Design review of a minibinder against UPF0235 protein IPM55_15310

An arginine just after the start of the chain marks one side of this site on UPF0235 protein IPM55_15310, from Acidobacteriota. Nearby lie exposed strands and loops bearing an aspartate and another arginine. All structures and binding effects described here are computed, not measured.

Target sequence: MIRFTSGDGDITFSVRVQPRASRSGVAGEMDGALKVRLNSPPVDGEANDELVRLLAKIFSIPRARISLLSGQTSRSKLIRLEGVSAESFEEVINKLGVDNA

Starting binder: SNNNSPYQISEIALLANYKLLNIFEEMYDYMEEQGKKKRKKIKKQIKKHKKKMRKKFEKAETEEEYKKILKEAKKFLKKIKKQ

Co-folded model of the target and the binder:
């Protein structure tokens, strides 16, 4: 199950990156974090840009509403989604099939 | 949907979990730097420790409890680096 906080219309949650994958995409859940495959190495700006683009697609929000709060050079990253309710976040996560796996 | 999902947690708990994930990553990075035989031993130690820490984390409710969990994980990391 993906752990998150919700406050003032924003969501904060953790992402765990699996680098150097043949394709990018959601790969499940790991220790309360959303597991994500990225093509890029996990520690450069291209990986962070790739992650933001993927999350924008998943949550159907502009990239400008997605912030990387921490983990710019780490496989574990802390993400904020602006203008996403707890209900909307849970609906998206449930459609991905990652909760209660 | 359920507005009171058990996975909607406090900011303190979320930050603690995030910090714990990073500590575990450091343990695995150290493991990967070792030779084959030492790597096997350290992997078993990390798996056992991670299981204990996850169990404690799921039961924790206070900032003090989260801080103790993080301190224990950091102490373990230092311990495996010295062996």
């Amino acid at each position: 199950m993906i752990r998150f906080t919700s406050g003032d219309g924003d969501i904060t949650f953790s992402v765990r990156v699996q680098p150097r994958a043949s394709r990018s995409g959601v790969a499940g859940e790991m220790d309360g974090a959303l597991k994500v495959r990225l093509n890029s190495p996990p520690v450069d700006g291209e990986a962070n840009d790739e992650l933001v683009r993927l999350l924008a697609k998943i949550f159907s929000i502009p990239r400008a509403r997605i912030s990387l709060l921490s983990g710019q050079t780490s496989r574990s990253k802390l993400i904020r989604l602006e203008g996403v309710s707890a209900e909307s976040f849970e609906e998206v996560i449930n459609k991905l099939g990652v909760d209660n796996a | 949907s359920n507005n009171n999902s058990p996975y909607q947690i406090s900011e303190i708990a979320l930050l603690a979990n995030y910090k714990l994930l990073n500590i575990f990553e450091e343990m695995y990075d150290y493991m990967e730097e070792q030779g084959k035989k030492k790597r096997k031993k350290i992997k078993k130690q990390i798996k056992k420790h991670k299981k204990k820490m996850r169990k404690k984390f799921e039961k924790a409710e206070t900032e003090e409890e989260y801080k103790k969990i993080l301190k224990e994980a950091k102490k373990f990391l230092k311990k495996i680096k010295k062996q």

Trial 1 makes the swaps I9L/Y18H. Binder Ile9 packs on target Arg3 and pairs backbones with Phe4. Binder Tyr18 lies across target Ser70, Ser76, Lys77 and Leu78, hydrogen bonding to Ser70 and the Gly71 and Ser76 backbones. The thing to know is that the pair weakens the predicted interaction. Leu9 makes no lasting contact, and the smaller His18 bonds to target Ser14 but leaves Ser70. Either loss could be responsible.

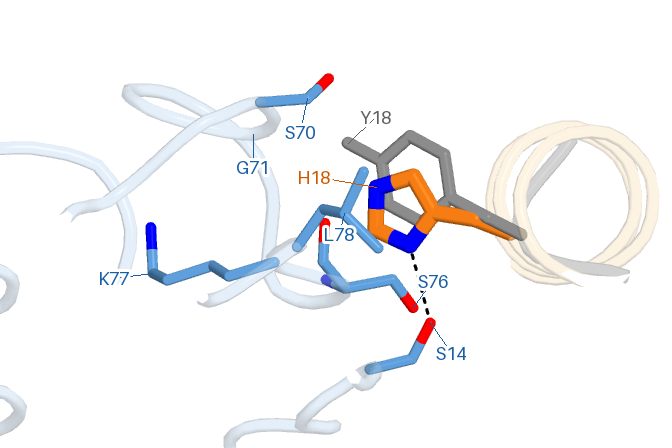
Y18H near target Ser70, Ser76, Lys77 and Leu78, with the old side chain gray, the new one orange and target residues blue. Throughout, dashed lines are the polar contacts of just the one model drawn; the text goes by what most predictions agree on, which may be fewer bonds.

Trial 2 tries Q8W/I9Y/L15Y/D29Q. Binder Gln8 and Ile9 lie along target Arg3 and Phe4, binder Leu15 grazes target Leu78, and binder Asp29 forms a salt bridge with target Arg75. Given these swaps, the binder will likely bind far worse. No reliable pose emerges, so added bulk and lost charge remain only suspects.

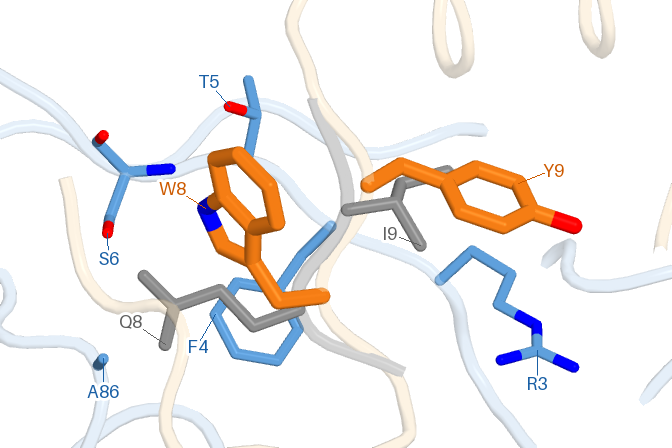
I9Y and Q8W near target Arg3, Phe4 and Thr5.

Trial 3 is S1K/Q8V/Y18I/E58Y. Binder Ser1 is free, Gln8 rests on target Phe4, Tyr18 covers the target's Leu78 patch, and Glu58 pairs with target Arg3. The set renders the modelled binder far less sticky. Its placement is uncertain, though losing both a flat ring and a salt bridge is a plausible cause.

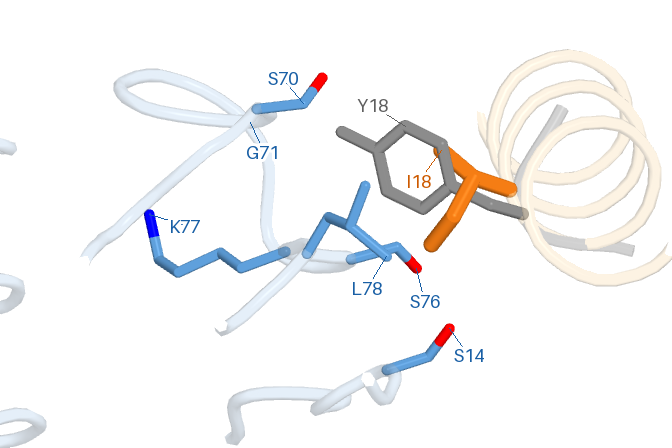
Y18I near target Ser70, Ser76, Lys77 and Leu78.

Trial 4 makes S1R/E25T. Binder Ser1 has no partner, while Glu25 packs on target Arg75 and hydrogen bonds to Ser74 and Ser76. Per the model, binding moves downward. Arg1 finds nothing, Thr25 only brushes the target, and binder Glu58 loses its bridge to target Arg3. Threonine is probably too short to replace the glutamate.

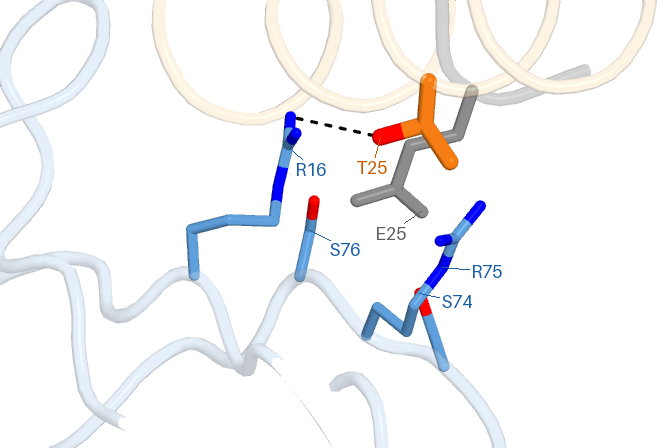
E25T near target Ser74, Arg75 and Ser76.

Trial 5 combines I9S/N22Q/E25A/D29N. Binder Ile9 sits on target Arg3, while binder Asn22, Glu25 and Asp29 engage the target's Ser74 to Ser76 stretch. With these in place, predicted binding falls sharply. The model cannot settle on a pose, perhaps because the acids facing target Arg75 disappear along with the Ile9 packing.

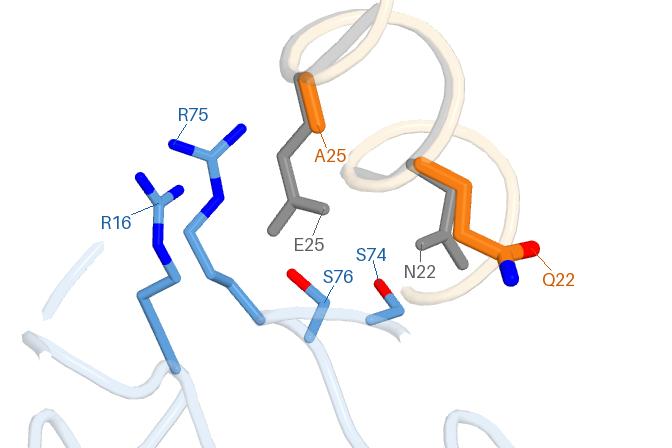
E25A and N22Q, laid onto the earlier design's pose, near target Ser74, Arg75 and Ser76.

Trial 6 is N17Q alone. Binder Asn17 hydrogen bonds to the backbone of target Asp31. The point to note is that this swap strengthens the predicted interaction. Gln17 packs on target Gly32, suggesting that an extra methylene helps the amide reach this loop. N17Q is carried forward in the best design so far.

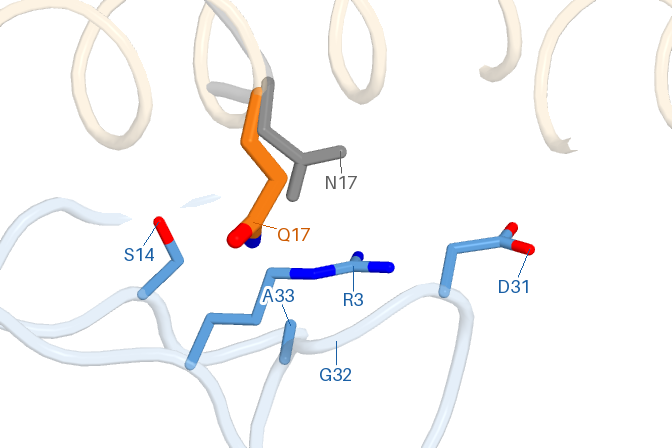
N17Q near target Ser14, Asp31 and Gly32.

Trial 7 tries Q8W/Y18M, replacing the binder residues on target Phe4 and the Leu78 patch. Given this pair, the binder will likely bind far worse, and it has no dependable pose. Flexible methionine may be a poor substitute for a ring, but Trp8 could equally be the cause.

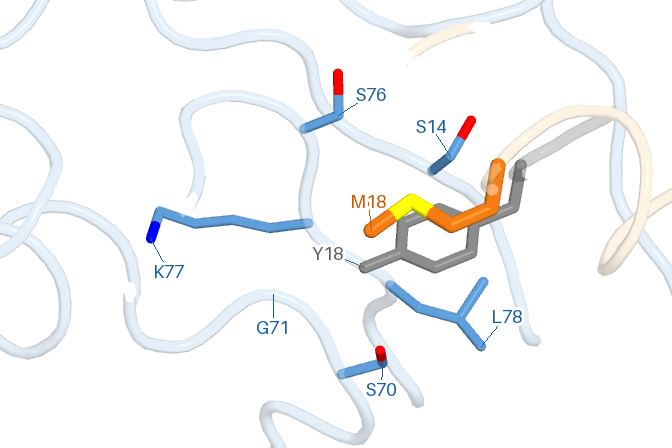
Y18M near target Ser70, Ser76, Lys77 and Leu78.

Trial 8 makes Y18F/F57H. Binder Tyr18 both packs and hydrogen bonds around target Ser70, and Phe57 packs on target Arg3. The pair leaves the modelled binder about as sticky as the best design so far. Phe18 keeps the packing without the hydrogen bonds, and His57 has no stable contact. The ring seems to matter more than its hydroxyl. Neither swap is kept for now.

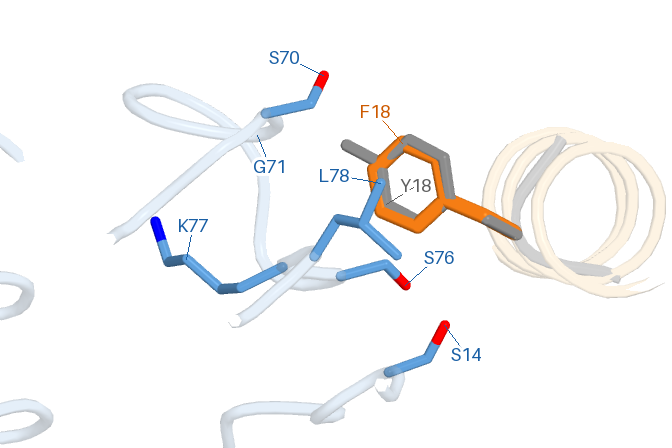
Y18F near target Ser70, Ser76, Lys77 and Leu78.

Trial 9 is N22Q, at a binder residue that hydrogen bonds to target Ser74. Per the model, binding moves neither up nor down to any real degree. Gln22 merely skims target Ser74 and Ser76, so the bond appears to be worth little. Asn22 stays.

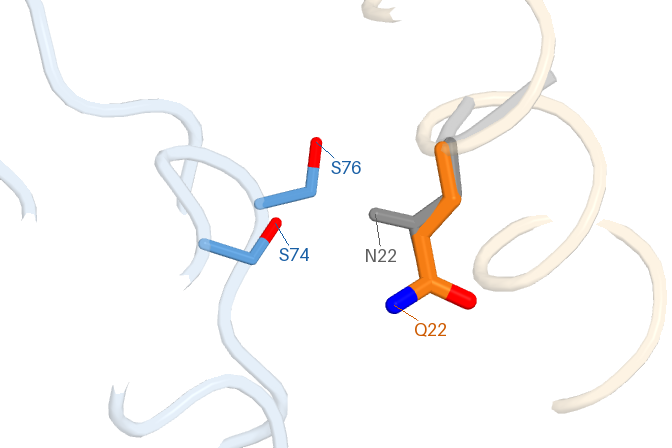
N22Q near target Ser74 and Ser76.

Trial 10 combines E11R/Y18F/Y28E/F57H. Binder Glu11 packs on target Thr5, Tyr18 on the Leu78 patch and Phe57 on Arg3, while binder Tyr28 has no regular partner. With these in place, predicted binding rises. Glu28 forms a salt bridge with target Arg16, despite nearby Asp31. His57 hydrogen bonds to target Arg3, Phe18 keeps its packing, and Arg11 grazes target Thr5. Since Y18F/F57H was neutral, the gain probably involves Glu28 or Arg11. All four swaps are carried forward.

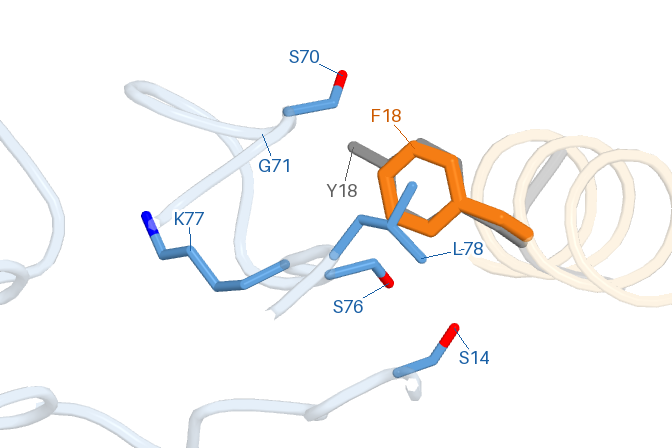
Y18F near target Ser70, Ser76, Lys77 and Leu78.

Trial 11 tries F18Q/E25Q/D29E/E58D. Binder Phe18 covers the target's Leu78 patch, Glu25 and Asp29 bridge to target Arg75, and Glu58 brushes target Arg3. What matters here is that the set greatly weakens the predicted interaction. Gln18 adds hydrogen bonds but covers less, and neither Gln25 nor Glu29 bridges to target Arg75. A new bridge from Asp58 to target Arg3 apparently cannot compensate.

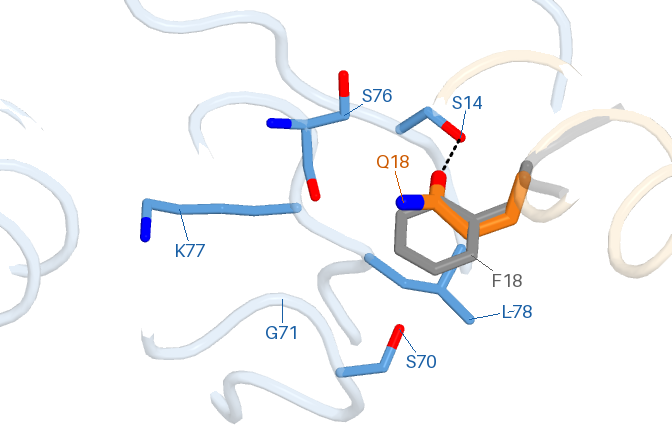
F18Q near target Ser14, Ser76 and Leu78.

Trial 12 makes L14H/E25W. Binder Leu14 packs on target Thr12, Phe13 and Leu78, and Glu25 holds target Ser74 and Arg75. Given these swaps, the binder will likely bind far worse. No trustworthy pose remains. A polar ring on a largely nonpolar patch and a bulky ring replacing an acid could each explain this.

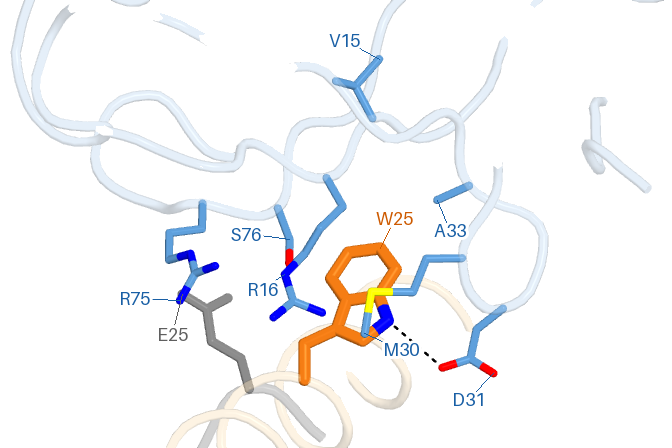
E25W near target Arg16, Arg75 and Ser76.

Trial 13 is R11Q, where binder Arg11 makes only glancing contact with target Thr5. The swap renders the modelled binder less sticky. Gln11 packs on that threonine, but binder Ser5 loses target Glu90, and binder Tyr7 leaves target Met1 and Phe4. The shifted N-terminal loop may be the cost, though local contacts do not explain why it moves.

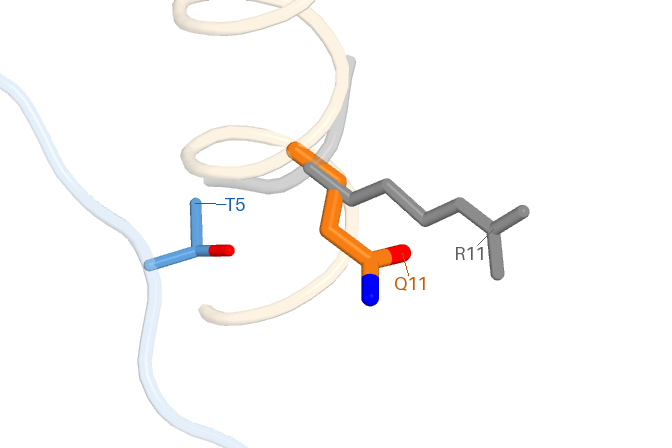
R11Q beside target Thr5.

Trial 14 makes K50R/R54D. Binder Lys50 and Arg54 both form salt bridges with target Asp31. Per the model, binding moves upward. Arg50 keeps its bridge, while Asp54 pairs with target Arg3, though it sits near the like charge of Asp31. Binder Glu28 also gains target Arg75. The helix now offers an opposite charge to both Asp31 and Arg3, a likely benefit that cannot be assigned to one swap. Both are carried forward.

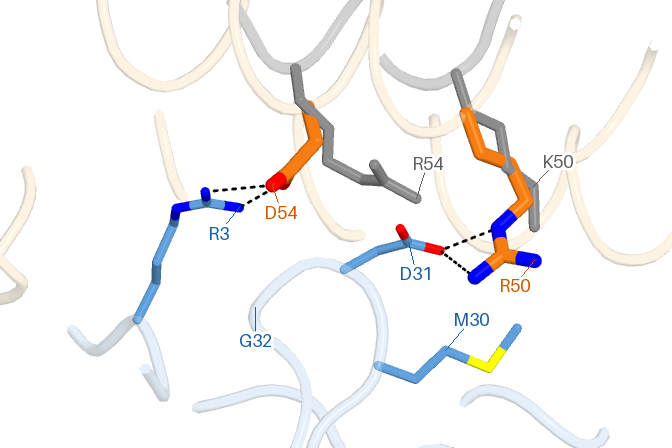
R54D and K50R near target Arg3 and Asp31.

Trial 15 is S10A, at a binder residue that scarcely meets target Thr5. With it in place, predicted binding falls sharply. Ala10 touches just as little, yet binder Ser5 and Tyr7 lose their holds on target Glu90, Met1 and Phe4. Ser10 immediately precedes the first helix, so its hydroxyl may cap that helix and orient the loop.

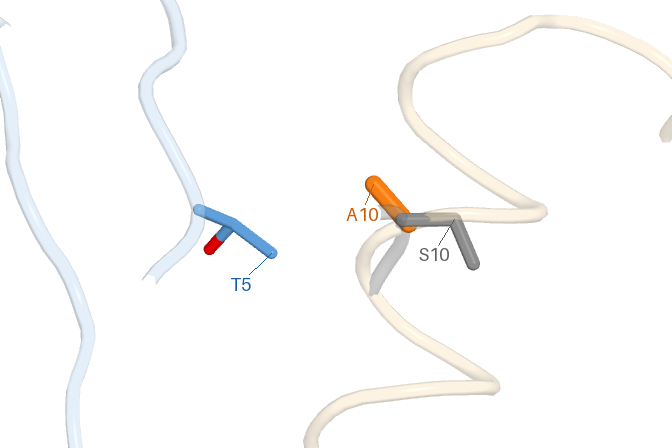
S10A beside target Thr5.

Trial 16 tries Q8R, where binder Gln8 rests on target Phe4. The upshot is that the predicted interaction is essentially unchanged. Arg8 keeps that packing and reaches target Ala86, while binder Ile9 loses a backbone bond to target Thr5. A long, flexible side chain seems sufficient here, and Gln8 stays.

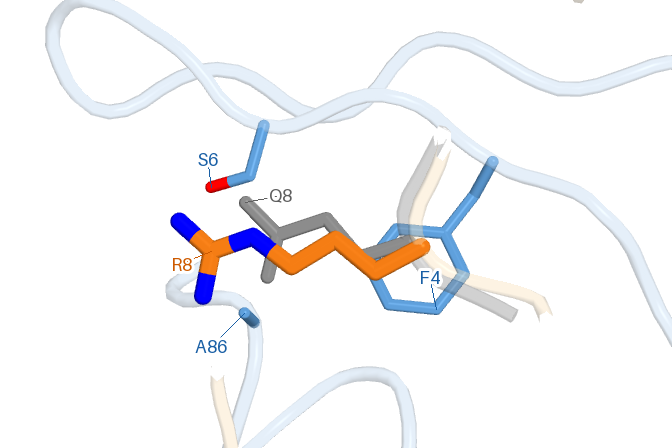
Q8R near target Phe4 and Ala86.

Trial 17 makes E28K/D54E. Binder Glu28 bridges to target Arg16 and Arg75, and Asp54 bridges to target Arg3 while packing on Asp31. Given this pair, the binder will likely bind far worse. Lys28 faces positive charges, and Glu54 keeps its bridge but lies near target Glu29 as well as Asp31. Repulsion at either position could contribute.

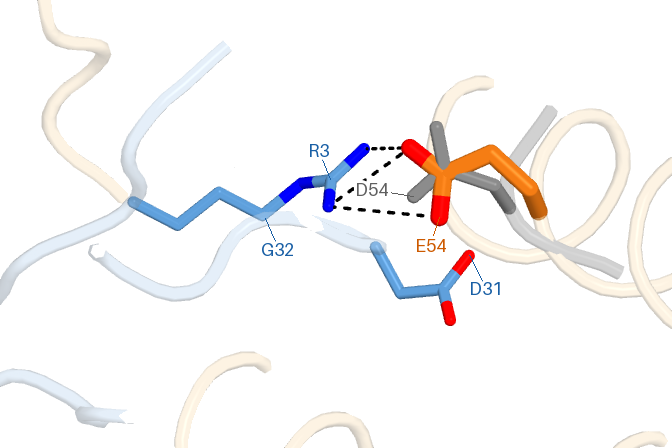
D54E near target Arg3 and Asp31.

Trial 18 combines S10A/E58D. Binder Ser10 grazes target Thr5, and Glu58 both packs and pairs with target Arg3. The swaps render the modelled binder far less sticky. Asp58 retains only the salt bridge, and the binder's N-terminal loop loses the same holds as in trial 15. S10A alone could account for the drop.

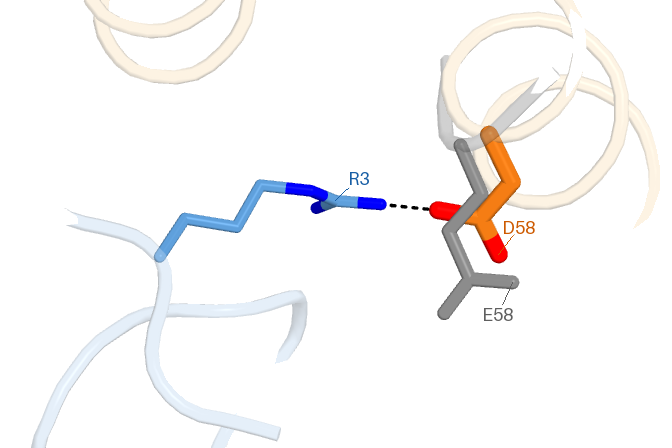
E58D beside target Arg3.

Trial 19 makes E58D/K81L. Binder Glu58 lies against target Arg3, and Lys81, on the third helix, has no target partner. Per the model, binding moves downward. Asp58 keeps the bridge without the packing, Leu81 finds no partner, and binder Glu28 loses target Arg75. The shorter acid is a reasonable suspect, but an indirect effect of Leu81 is not excluded.

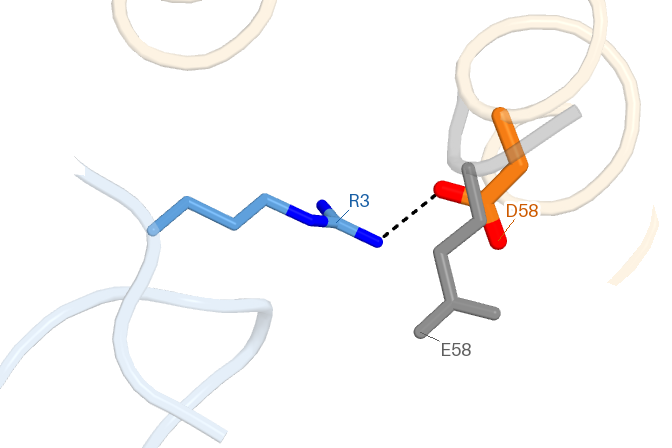
E58D next to target Arg3.

The overall best is the trial 14 design, carrying E11R/N17Q/Y18F/Y28E/K50R/R54D/F57H. It is predicted to bind far better than the starting binder, with a confidently modelled interface.

Final binder: SNNNSPYQISRIALLAQFKLLNIFEEMEDYMEEQGKKKRKKIKKQIKKHRKKMDKKHEKAETEEEYKKILKEAKKFLKKIKKQ

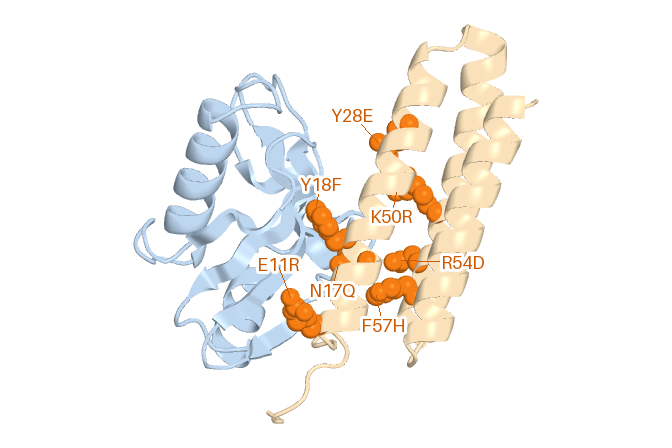
The final complex, with the target pale blue, the binder pale orange and side chains that differ from the start as orange spheres.

The predictions favor a binder with a nonpolar center and matched charges around it. Leu14 and a six-membered aromatic ring at binder position 18 cover the strands around target Leu78, and Gln17 reaches target Ser14 and the Asp31 and Gly32 backbones. Acids at binder positions 25, 28 and 29 meet target Arg75 and Arg16. Binder Asp54 and Glu58 meet target Arg3, while Arg50 pairs with target Asp31. The binder's N-terminal loop should keep Tyr7 and Ile9 paired with the target Phe4 backbone, apparently supported by Ser10 and Arg11. Binder positions 8 and 22 tolerate the longer polar residues tried singly.

The clearest things to avoid are alanine at binder position 10 and glutamine at 11. The predictions also disfavor designs that lose the six-membered ring at 18, remove the acid at 25, put a positive charge at 28 or shorten Glu58, although those swaps were tried only alongside others.